Side-chain replacements in a nanobody designed against a DUF3052 protein

The target was a bacterial DUF3052 domain-containing protein, or possibly one domain of it. Its binding site consisted mostly of loops, with neighbouring stretches of helix and strand.

Target sequence: MAKNVGYAKRSLIDKLGLKSGHRACFHGAPDDYESTLGVLPEEVTVVRQLRGEFDFIQFFTDRRAVLGKRLPALKKALKKDGMLWVSWPKKASGVPTDVTEDVVRETALGNGLVDVKVAAVDDVWSGLKLVYRKRDR

Starting nanobody sequence: EVQLVESGGGLVQPGGSLRLSCVGSGRGFGTSIVGWYRQAPGQEPEFLARITVVGKPYYADSVKGRFTISRDLAKSTVYLQMDYLKPEDTAVYYCNALILGRYTKAWGQGTQVTVSS

Co-folded model of the target and the binder:
Amino acid sequence: MAKNVGYAKRSLIDKLGLKSGHRACFHGAPDDYESTLGVLPEEVTVVRQLRGEFDFIQFFTDRRAVLGKRLPALKKALKKDGMLWVSWPKKASGVPTDVTEDVVRETALGNGLVDVKVAAVDDVWSGLKLVYRKRDR
Amino acid sequence: EVQLVESGGGLVQPGGSLRLSCVGSGRGFGTSIVGWYRQAPGQEPEFLARITVVGKPYYADSVKGRFTISRDLAKSTVYLQMDYLKPEDTAVYYCNALILGRYTKAWGQGTQVTVSS
């Protein structure tokens, strides 16, 4: 009960756009993230290793250097019509970080991805939804 | 592993005050970010306040000015001072500790606060 503070589980899944049939990876996620998400939509396949192509990737980091290093591989693993959420700690979380929304946006653009939506994931994490540019699909 | 115990809840009249305590033990508590949350029956949990390892506080808008979070490192305790209490503050109050590195949370069992005449 107290472990699911912030957002209703269904509301978070809807906000992120995780849908039935998605092949998904939660990369670098907090150990309790699947509890935060709750019951996933039908036929979602969660794959722990970044192997093959994905409809949905969510990548967590608190360091811009790590984001810069990982983003090319995340993009390569992303289906052309898939979505990549990058999550970083909110300022109000008190978690030290050099990642901001602007840092994520700049890194994405430098790797050929564009941002389409910002959302709060929970009381600790923000997220920015990234997709392939239309011309690259 | 980190363990947390809340105390200080009870029955209080509107306009009254309470101080909640969150006593922590175990490796990692002294360098964790500690937060207070509450949950009323049938409602989603609500973030209230959080204090960093260096003592910097953060508050939800709903309680800013009425609640004060503080930390006593020698006693391994985080406090939530709650003033000008209202019936809508009635809930079970929980503390948690965010363990840096893996960002896992350790939760206490909760303490009941009831604001009623």
């Amino acid at each position: 009960m107290a472990k699911n503070v912030g957002y209703a589980k269904r509301s978070l899944i809807d906000k992120l756009g995780l849908k039935s049939g998605h092949r998904a990876c939660f990369h670098g996620a907090p150990d309790d993230y699947e509890s935060t998400l709750g019951v996933l939509p039908e036929e979602v396949t969660v794959v722990r290793q970044l192997r093959g192509e994905f409809d949905f990737i969510q990548f967590f980091t608190d360091r811009r250097a790590v984001l810069g290093k990982r983003l090319p591989a995340l993009k390569k693993a992303l289906k052309k019509d898939g979505m990549l959420w990058v999550s970083w700690p909110k300022k109000a979380s008190g978690v030290p970080t050099d990642v901001t929304e602007d840092v994520v946006r700049e890194t994405a653009l430098g790797n050929g991805l564009v941002d389409v939506k910002v959302a709060a994931v929970d009381d600790v994490w923000s997220g920015l939804k990234l997709v392939y540019r239309k011309r690259d699909r | 592993e980190v363990q947390l115990v809340e105390s200080g809840g009870g029955l209080v009249q509107p306009g009254g005050s309470l101080r909640l305590s969150c006593v922590g033990s175990g490796r990692g508590f002294g360098t964790s970010i500690v937060g207070w949350y509450r949950q009323a029956p049938g409602q989603e949990p609500e973030f209230l306040a959080r204090i960093t390892v260096v003592g910097k506080p953060y508050y939800a808008d709903s309680v800013k000015g009425r609640f004060t979070i503080s930390r006593d490192l020698a006693k391994s305790t985080v406090y939530l001072q709650m003033d000008y209490l209202k019936p809508e503050d009635t809930a079970v109050y929980y503390c948690n500790a965010l363990i840096l590195g893996r960002y896992t949370k350790a939760w206490g069992q909760g303490t009941q606060v009831t604001v009623s005449s």

Residues are numbered sequentially along each chain, without an antibody numbering scheme. All structures and outcomes here are a model's predictions, plausible but not verified by experiment.

At the start, the nanobody's CDR3 lay against target Pro30, Asp31, Asp62, Val124 and Trp125. CDR1 and CDR2 covered the target's Ala92–Val95 segment, while the framework reached its N-terminal region. Target Asp123 met three binder residues: Tyr37, Arg50 and Lys105. Each mutant was made from, and compared with, the best design so far, called the reference. Every replacement was in the binder.

1. According to the prediction, the Tyr58Phe mutant bound about as well as the reference, which stayed in place. Both CDR2 rings rested against target Ala92 and Gly94, so the hydroxyl apparently contributed little in this pose.

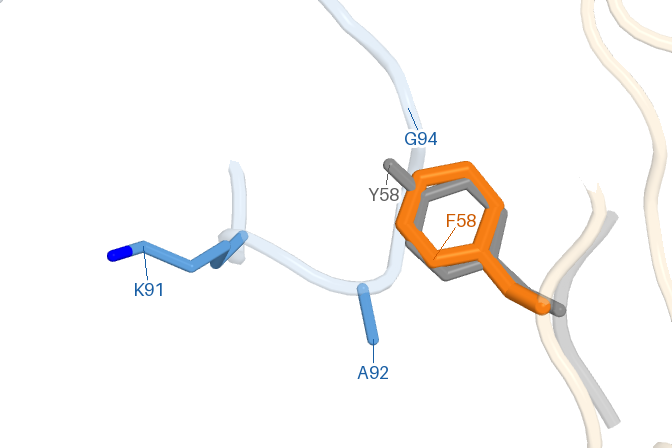
Tyr58Phe beside target Lys91, Ala92 and Gly94, with the old side chain gray, the new one orange and target residues blue. Throughout, dashed lines are the polar contacts of just the one model drawn; the text counts only contacts that most of the models share.

2. Predicted binding with Tyr103Gln worsened sharply. This CDR3 tyrosine had lain against target Pro30 and Trp125 and hydrogen-bonded to Asp62; with glutamine, the binder could not be placed reliably. Glutamine can form hydrogen bonds too, so the missing aromatic surface was the likelier problem.

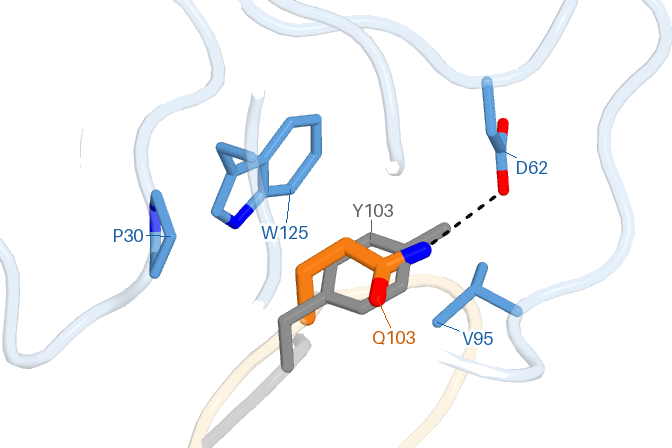
Tyr103Gln with target Pro30, Asp62, Val95 and Trp125.

3. Ile33Pro was introduced in CDR1, and the computed outcome was essentially no change, so it was not kept. Isoleucine had touched target Gly94 and Val95, whereas proline reached only Gly94. Binder Leu100 picked up Val95, perhaps compensating, and binder Tyr58 exchanged its Gly94 contact for one with target Lys91.

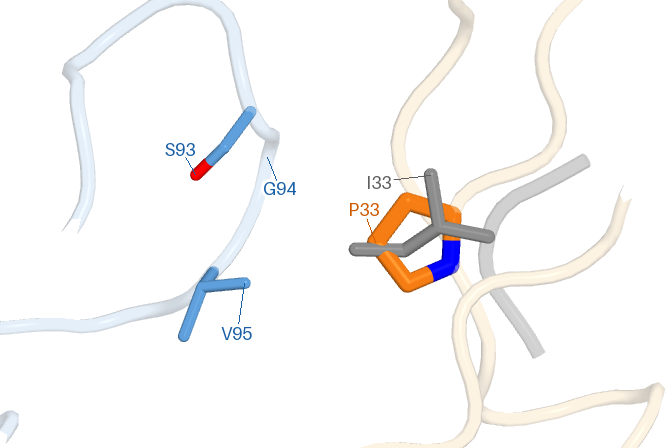
Ile33Pro with target Ser93, Gly94 and Val95.

4. Tyr58Leu was expected to leave binding about as it was, and the reference stood. Leucine kept target Ala92 but lost Gly94, and binder Tyr37 no longer nestled against target Asp123. A ring at position 58 seemed dispensable in this pose.

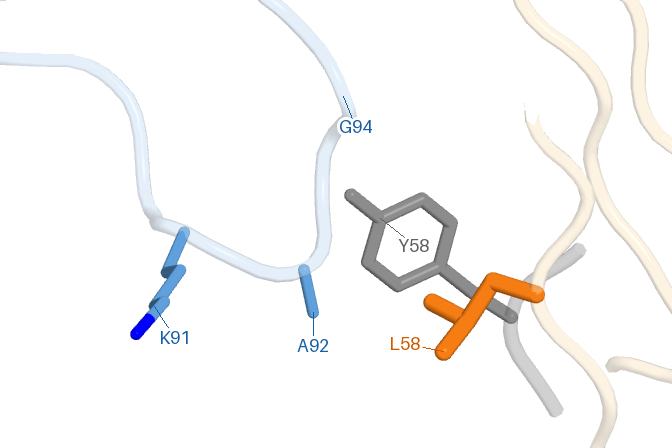
Tyr58Leu with target Lys91, Ala92 and Gly94.

5. The Thr104Ser mutant was predicted to bind much like the reference and was set aside. The CDR3 threonine had leaned on target Asp31, which serine only grazed. The methyl group's packing seemed to be worth little.

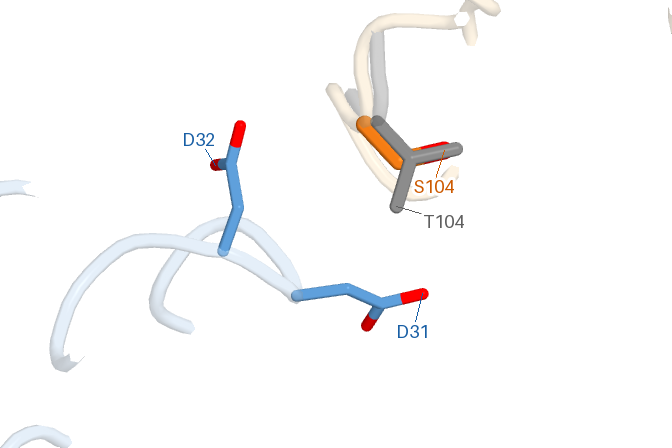
Thr104Ser with target Asp31 and Asp32.

6. Modelled binding with Tyr58Phe/Tyr103Gly fell steeply, and no dependable pose emerged. Since Tyr58Phe alone had been neutral, the probable cause was glycine at 103, which left no side chain to meet target Pro30, Asp62 and Trp125.

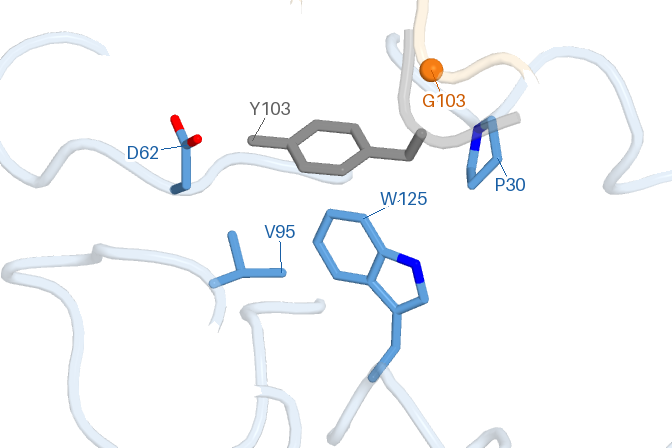
Tyr103Gly, laid onto the earlier design's pose, with target Pro30, Asp62, Val95 and Trp125.

7. Arg50Tyr and Lys105Arg were made together, and the predicted result was a large decline. Arg50, in CDR2, had hydrogen-bonded to the backbone of target Ala92, touched Ser93 and formed a salt bridge with Asp123, as had CDR3 Lys105. The mutant's placement was uncertain. Arginine at 105 preserved the charge, making the loss of Arg50 the stronger suspect, although neither replacement was tested alone.

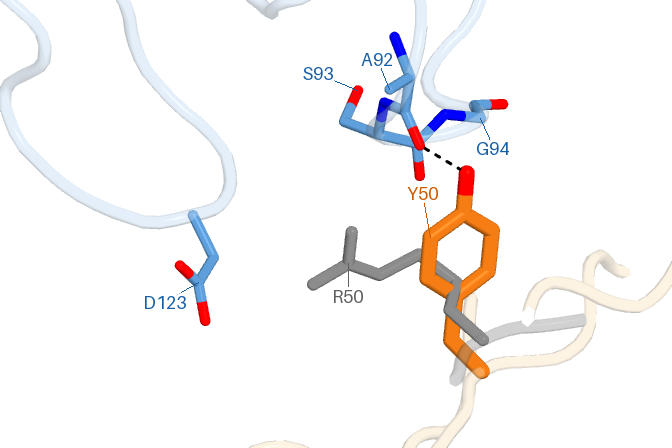
Arg50Tyr with target Ala92, Ser93, Gly94 and Asp123.

8. Thr52Phe/Thr104Leu was expected to weaken binding greatly. CDR2 Thr52 had sat against target Gly94, and Thr104 against Asp31; the model found no convincing arrangement with the larger residues. Crowding at either position, or a hydrophobic leucine beside a carboxylate, could have been responsible.

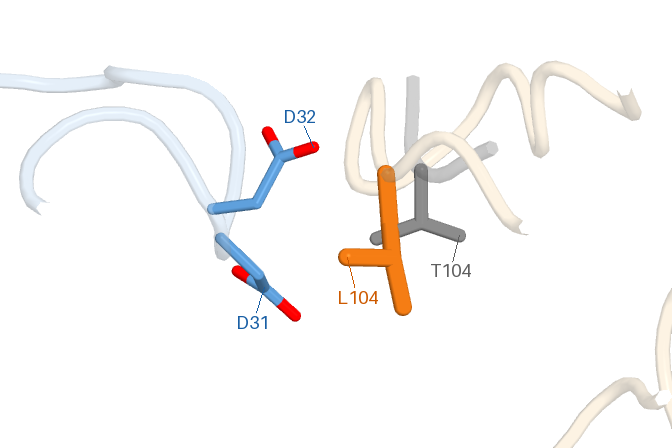
Thr104Leu with target Asp31 and Asp32.

9. According to the prediction, Val53Pro/Tyr103Trp bound better, and it became the reference. Position 53, in CDR2, made no persistent target contact with either residue. Trp103 gave up the hydrogen bond to target Asp62 but lay against Pro30, Asp62, Trp125 and now Val95, while binder Tyr37 lost its packing against target Asp123. The broader ring plausibly filled this largely nonpolar patch better, though the proline may also have contributed.

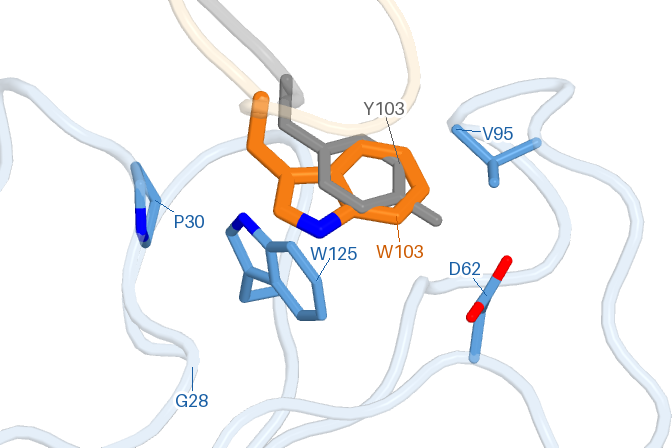
Tyr103Trp with target Gly28, Pro30, Asp62, Val95 and Trp125.

10. Computed binding with Tyr58Val/Arg102Gly worsened severely, with no trustworthy pose. CDR3 Arg102 had engaged target Asp31 through packing, a salt bridge and a backbone-to-backbone hydrogen bond. Glycine removed that side chain and probably loosened the loop, but valine might also have covered target Ala92 and Gly94 poorly.

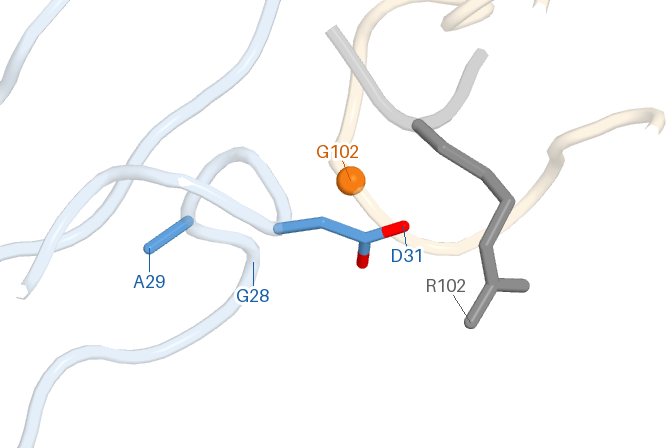
Arg102Gly with target Gly28, Ala29 and Asp31.

11. Gly101Pro was introduced in CDR3, and the predicted outcome was a large improvement, making it the new reference. Neither residue made steady contact with the target, yet the pose shifted. Binder Arg50 moved its hydrogen bond from the backbone of target Ala92 to that of Ser93 and gained contact with Gly94. Framework Phe47 reached target Ser93, while binder Ile33 drew back from Gly94 and Val95. Proline restricts the backbone, so it may have held CDR3 in a shape suited to the site.

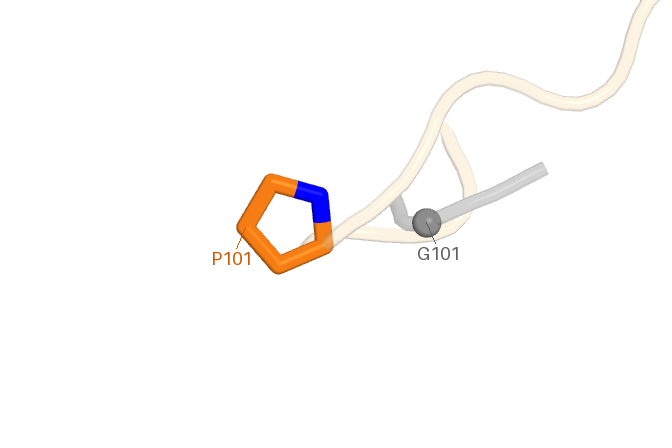
Gly101Pro, with no target residue close enough to be drawn.

12. Arg50Phe/Arg102Leu was expected to weaken binding drastically. In the shifted pose, Arg50 had bonded to the target's Ser93 backbone and lain along Gly94 and Val95, while Arg102 had held against Asp31. The mutant could not be positioned with any certainty. Both replacements removed a positive charge and side-chain hydrogen-bond donors, and their effects could not be separated.

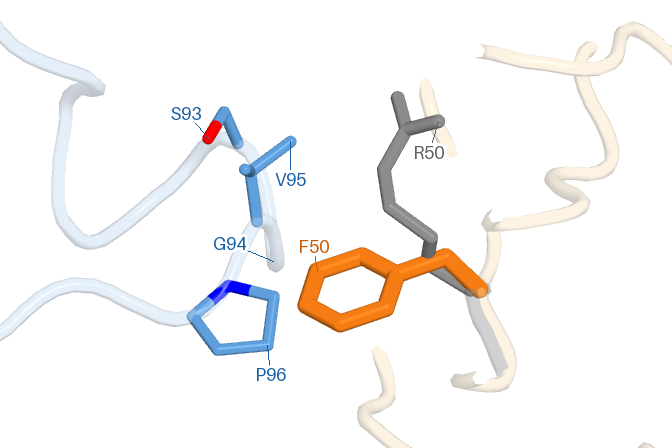
Arg50Phe, laid onto the earlier design's pose, with target Ser93, Gly94, Val95 and Pro96.

13. The model had Arg102Gly/Thr104Ser binding far worse than the reference. Gly102 kept the backbone hydrogen bond to target Asp31 but lost the packing, and Ser104 scarcely reached that aspartate, to which threonine had hydrogen-bonded. Binder Lys105 switched from target Asp32 to Asp122 and Asp123, and binder Leu98 gained target Val124. These new contacts apparently could not offset the looser hold on Asp31.

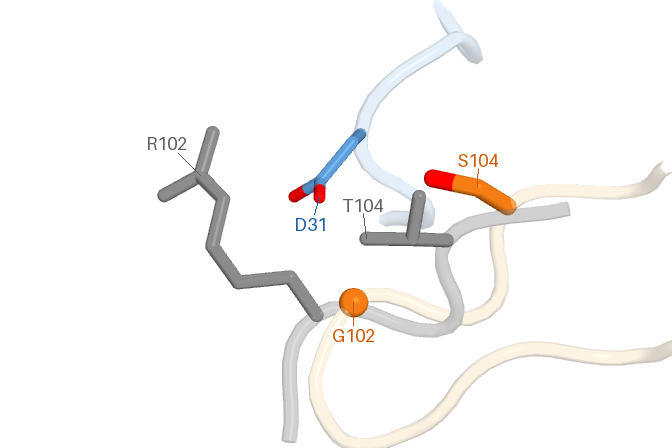
Arg102Gly/Thr104Ser with target Asp31.

14. Predicted binding with Ile33Ala dropped heavily. Isoleucine had only brushed target Val95 and Pro96, and alanine made no lasting contact. Binder Tyr58 lost a hydrogen bond to the target's Lys91 backbone, and binder Thr104 its packing against Asp31, although Arg102 and Lys105 gained salt bridges to target Asp31 and Asp122, respectively. The slight direct contact hardly explained so large a loss. Position 33 may have supported neighbouring binder loops, something proline could have managed in the earlier pose.

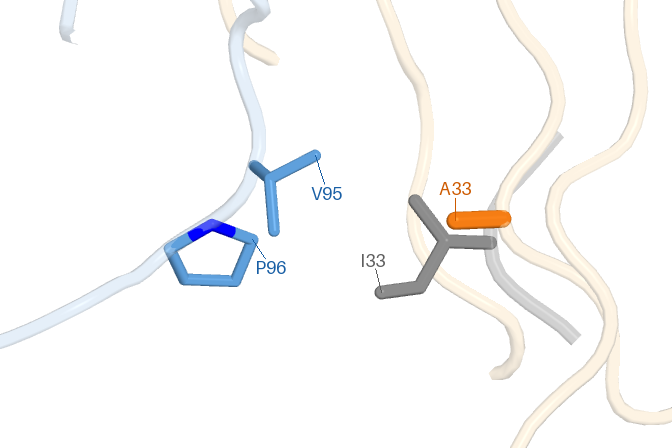
Ile33Ala with target Val95 and Pro96.

15. Thr52Ile and Lys105Glu were combined, and the computed outcome was a steep decline, without a credible pose. Thr52 had rested against target Pro96, and Lys105 had paired with Asp32. Glutamate placed a negative charge near target aspartates, so repulsion was a reasonable explanation, though isoleucine could have shared the blame.

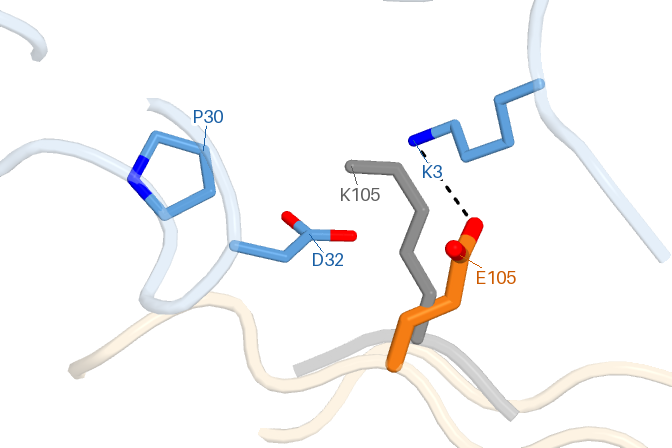
Lys105Glu with target Lys3, Pro30 and Asp32.

16. Thr104Ser, tried on the current reference, was expected to leave binding roughly unchanged and was not retained. Serine lost the packing against target Asp31 but kept the hydrogen bond. This pointed to Arg102Gly as the main liability in mutant 13, whether alone or in combination with the serine.

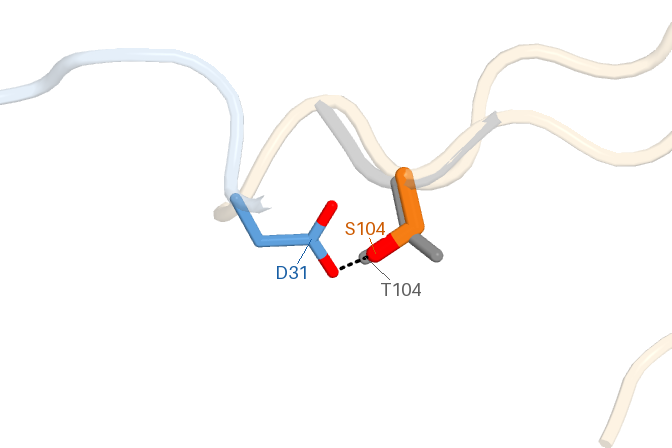
Thr104Ser with target Asp31.

17. According to the prediction, Tyr58Phe/Lys105Arg bound better than the reference and replaced it. Phe58 lost the hydrogen bond to the target's Lys91 backbone but added Ser93 to its contacts with Ala92 and Gly94. Arg105 formed salt bridges with target Asp122 and Asp123, where lysine had paired with Asp32. Its broad guanidinium group suited adjacent carboxylates, but Tyr58Phe had been tested alone only in the earlier pose, so neither replacement could take sole credit.

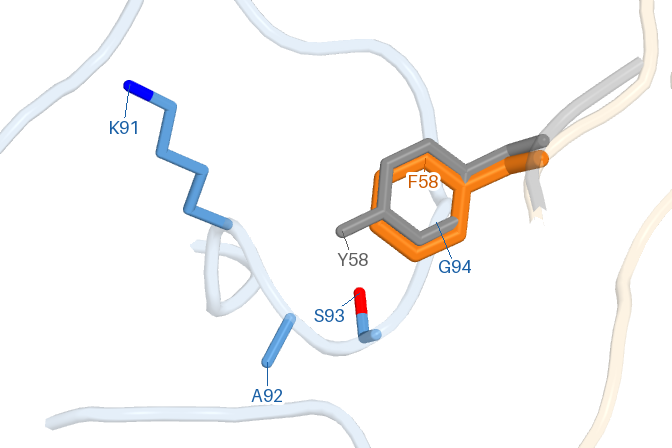
Tyr58Phe with target Lys91, Ala92, Ser93 and Gly94.

The best design was therefore mutant 17, carrying Val53Pro/Tyr58Phe/Gly101Pro/Tyr103Trp/Lys105Arg. It was predicted to bind far better than the starting nanobody, with a confidently modelled interface.

Final nanobody sequence: EVQLVESGGGLVQPGGSLRLSCVGSGRGFGTSIVGWYRQAPGQEPEFLARITPVGKPFYADSVKGRFTISRDLAKSTVYLQMDYLKPEDTAVYYCNALILPRWTRAWGQGTQVTVSS

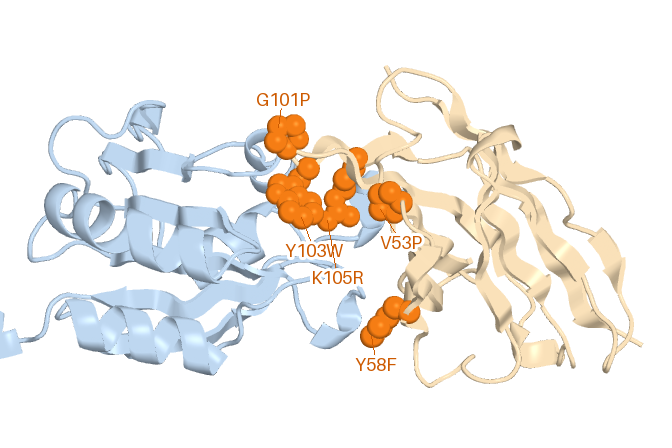
The final complex, with the target pale blue, the binder pale orange and side chains that differ from the start as orange spheres.

For this target, the predictions favored a CDR3 with proline at 101, probably for its shape, and a large aromatic at 103, with tryptophan covering target Pro30, Asp62, Val95 and Trp125. The target's aspartates were best served by binder Arg102 and a small hydroxyl residue at 104 against Asp31, and by a positive residue at 105, finally arginine, facing Asp122 and Asp123. Framework Tyr37 also hydrogen-bonded to Asp123, while binder Tyr94 and Trp107 covered the target's N-terminus.

Along the target's Ala92–Pro96 segment, the predictions favored binder Arg50 for its hydrogen bond to the backbone, flanked by Phe47, a compact threonine at 52 and a hydrophobic side chain at 58, phenylalanine in the best design. They argued against removing the ring at 103 or trimming Ile33 to alanine. With less certainty, because these replacements came in pairs, they also argued against losing Arg50 or Arg102, adding bulk at 52 or 104, and placing a negative charge at 105.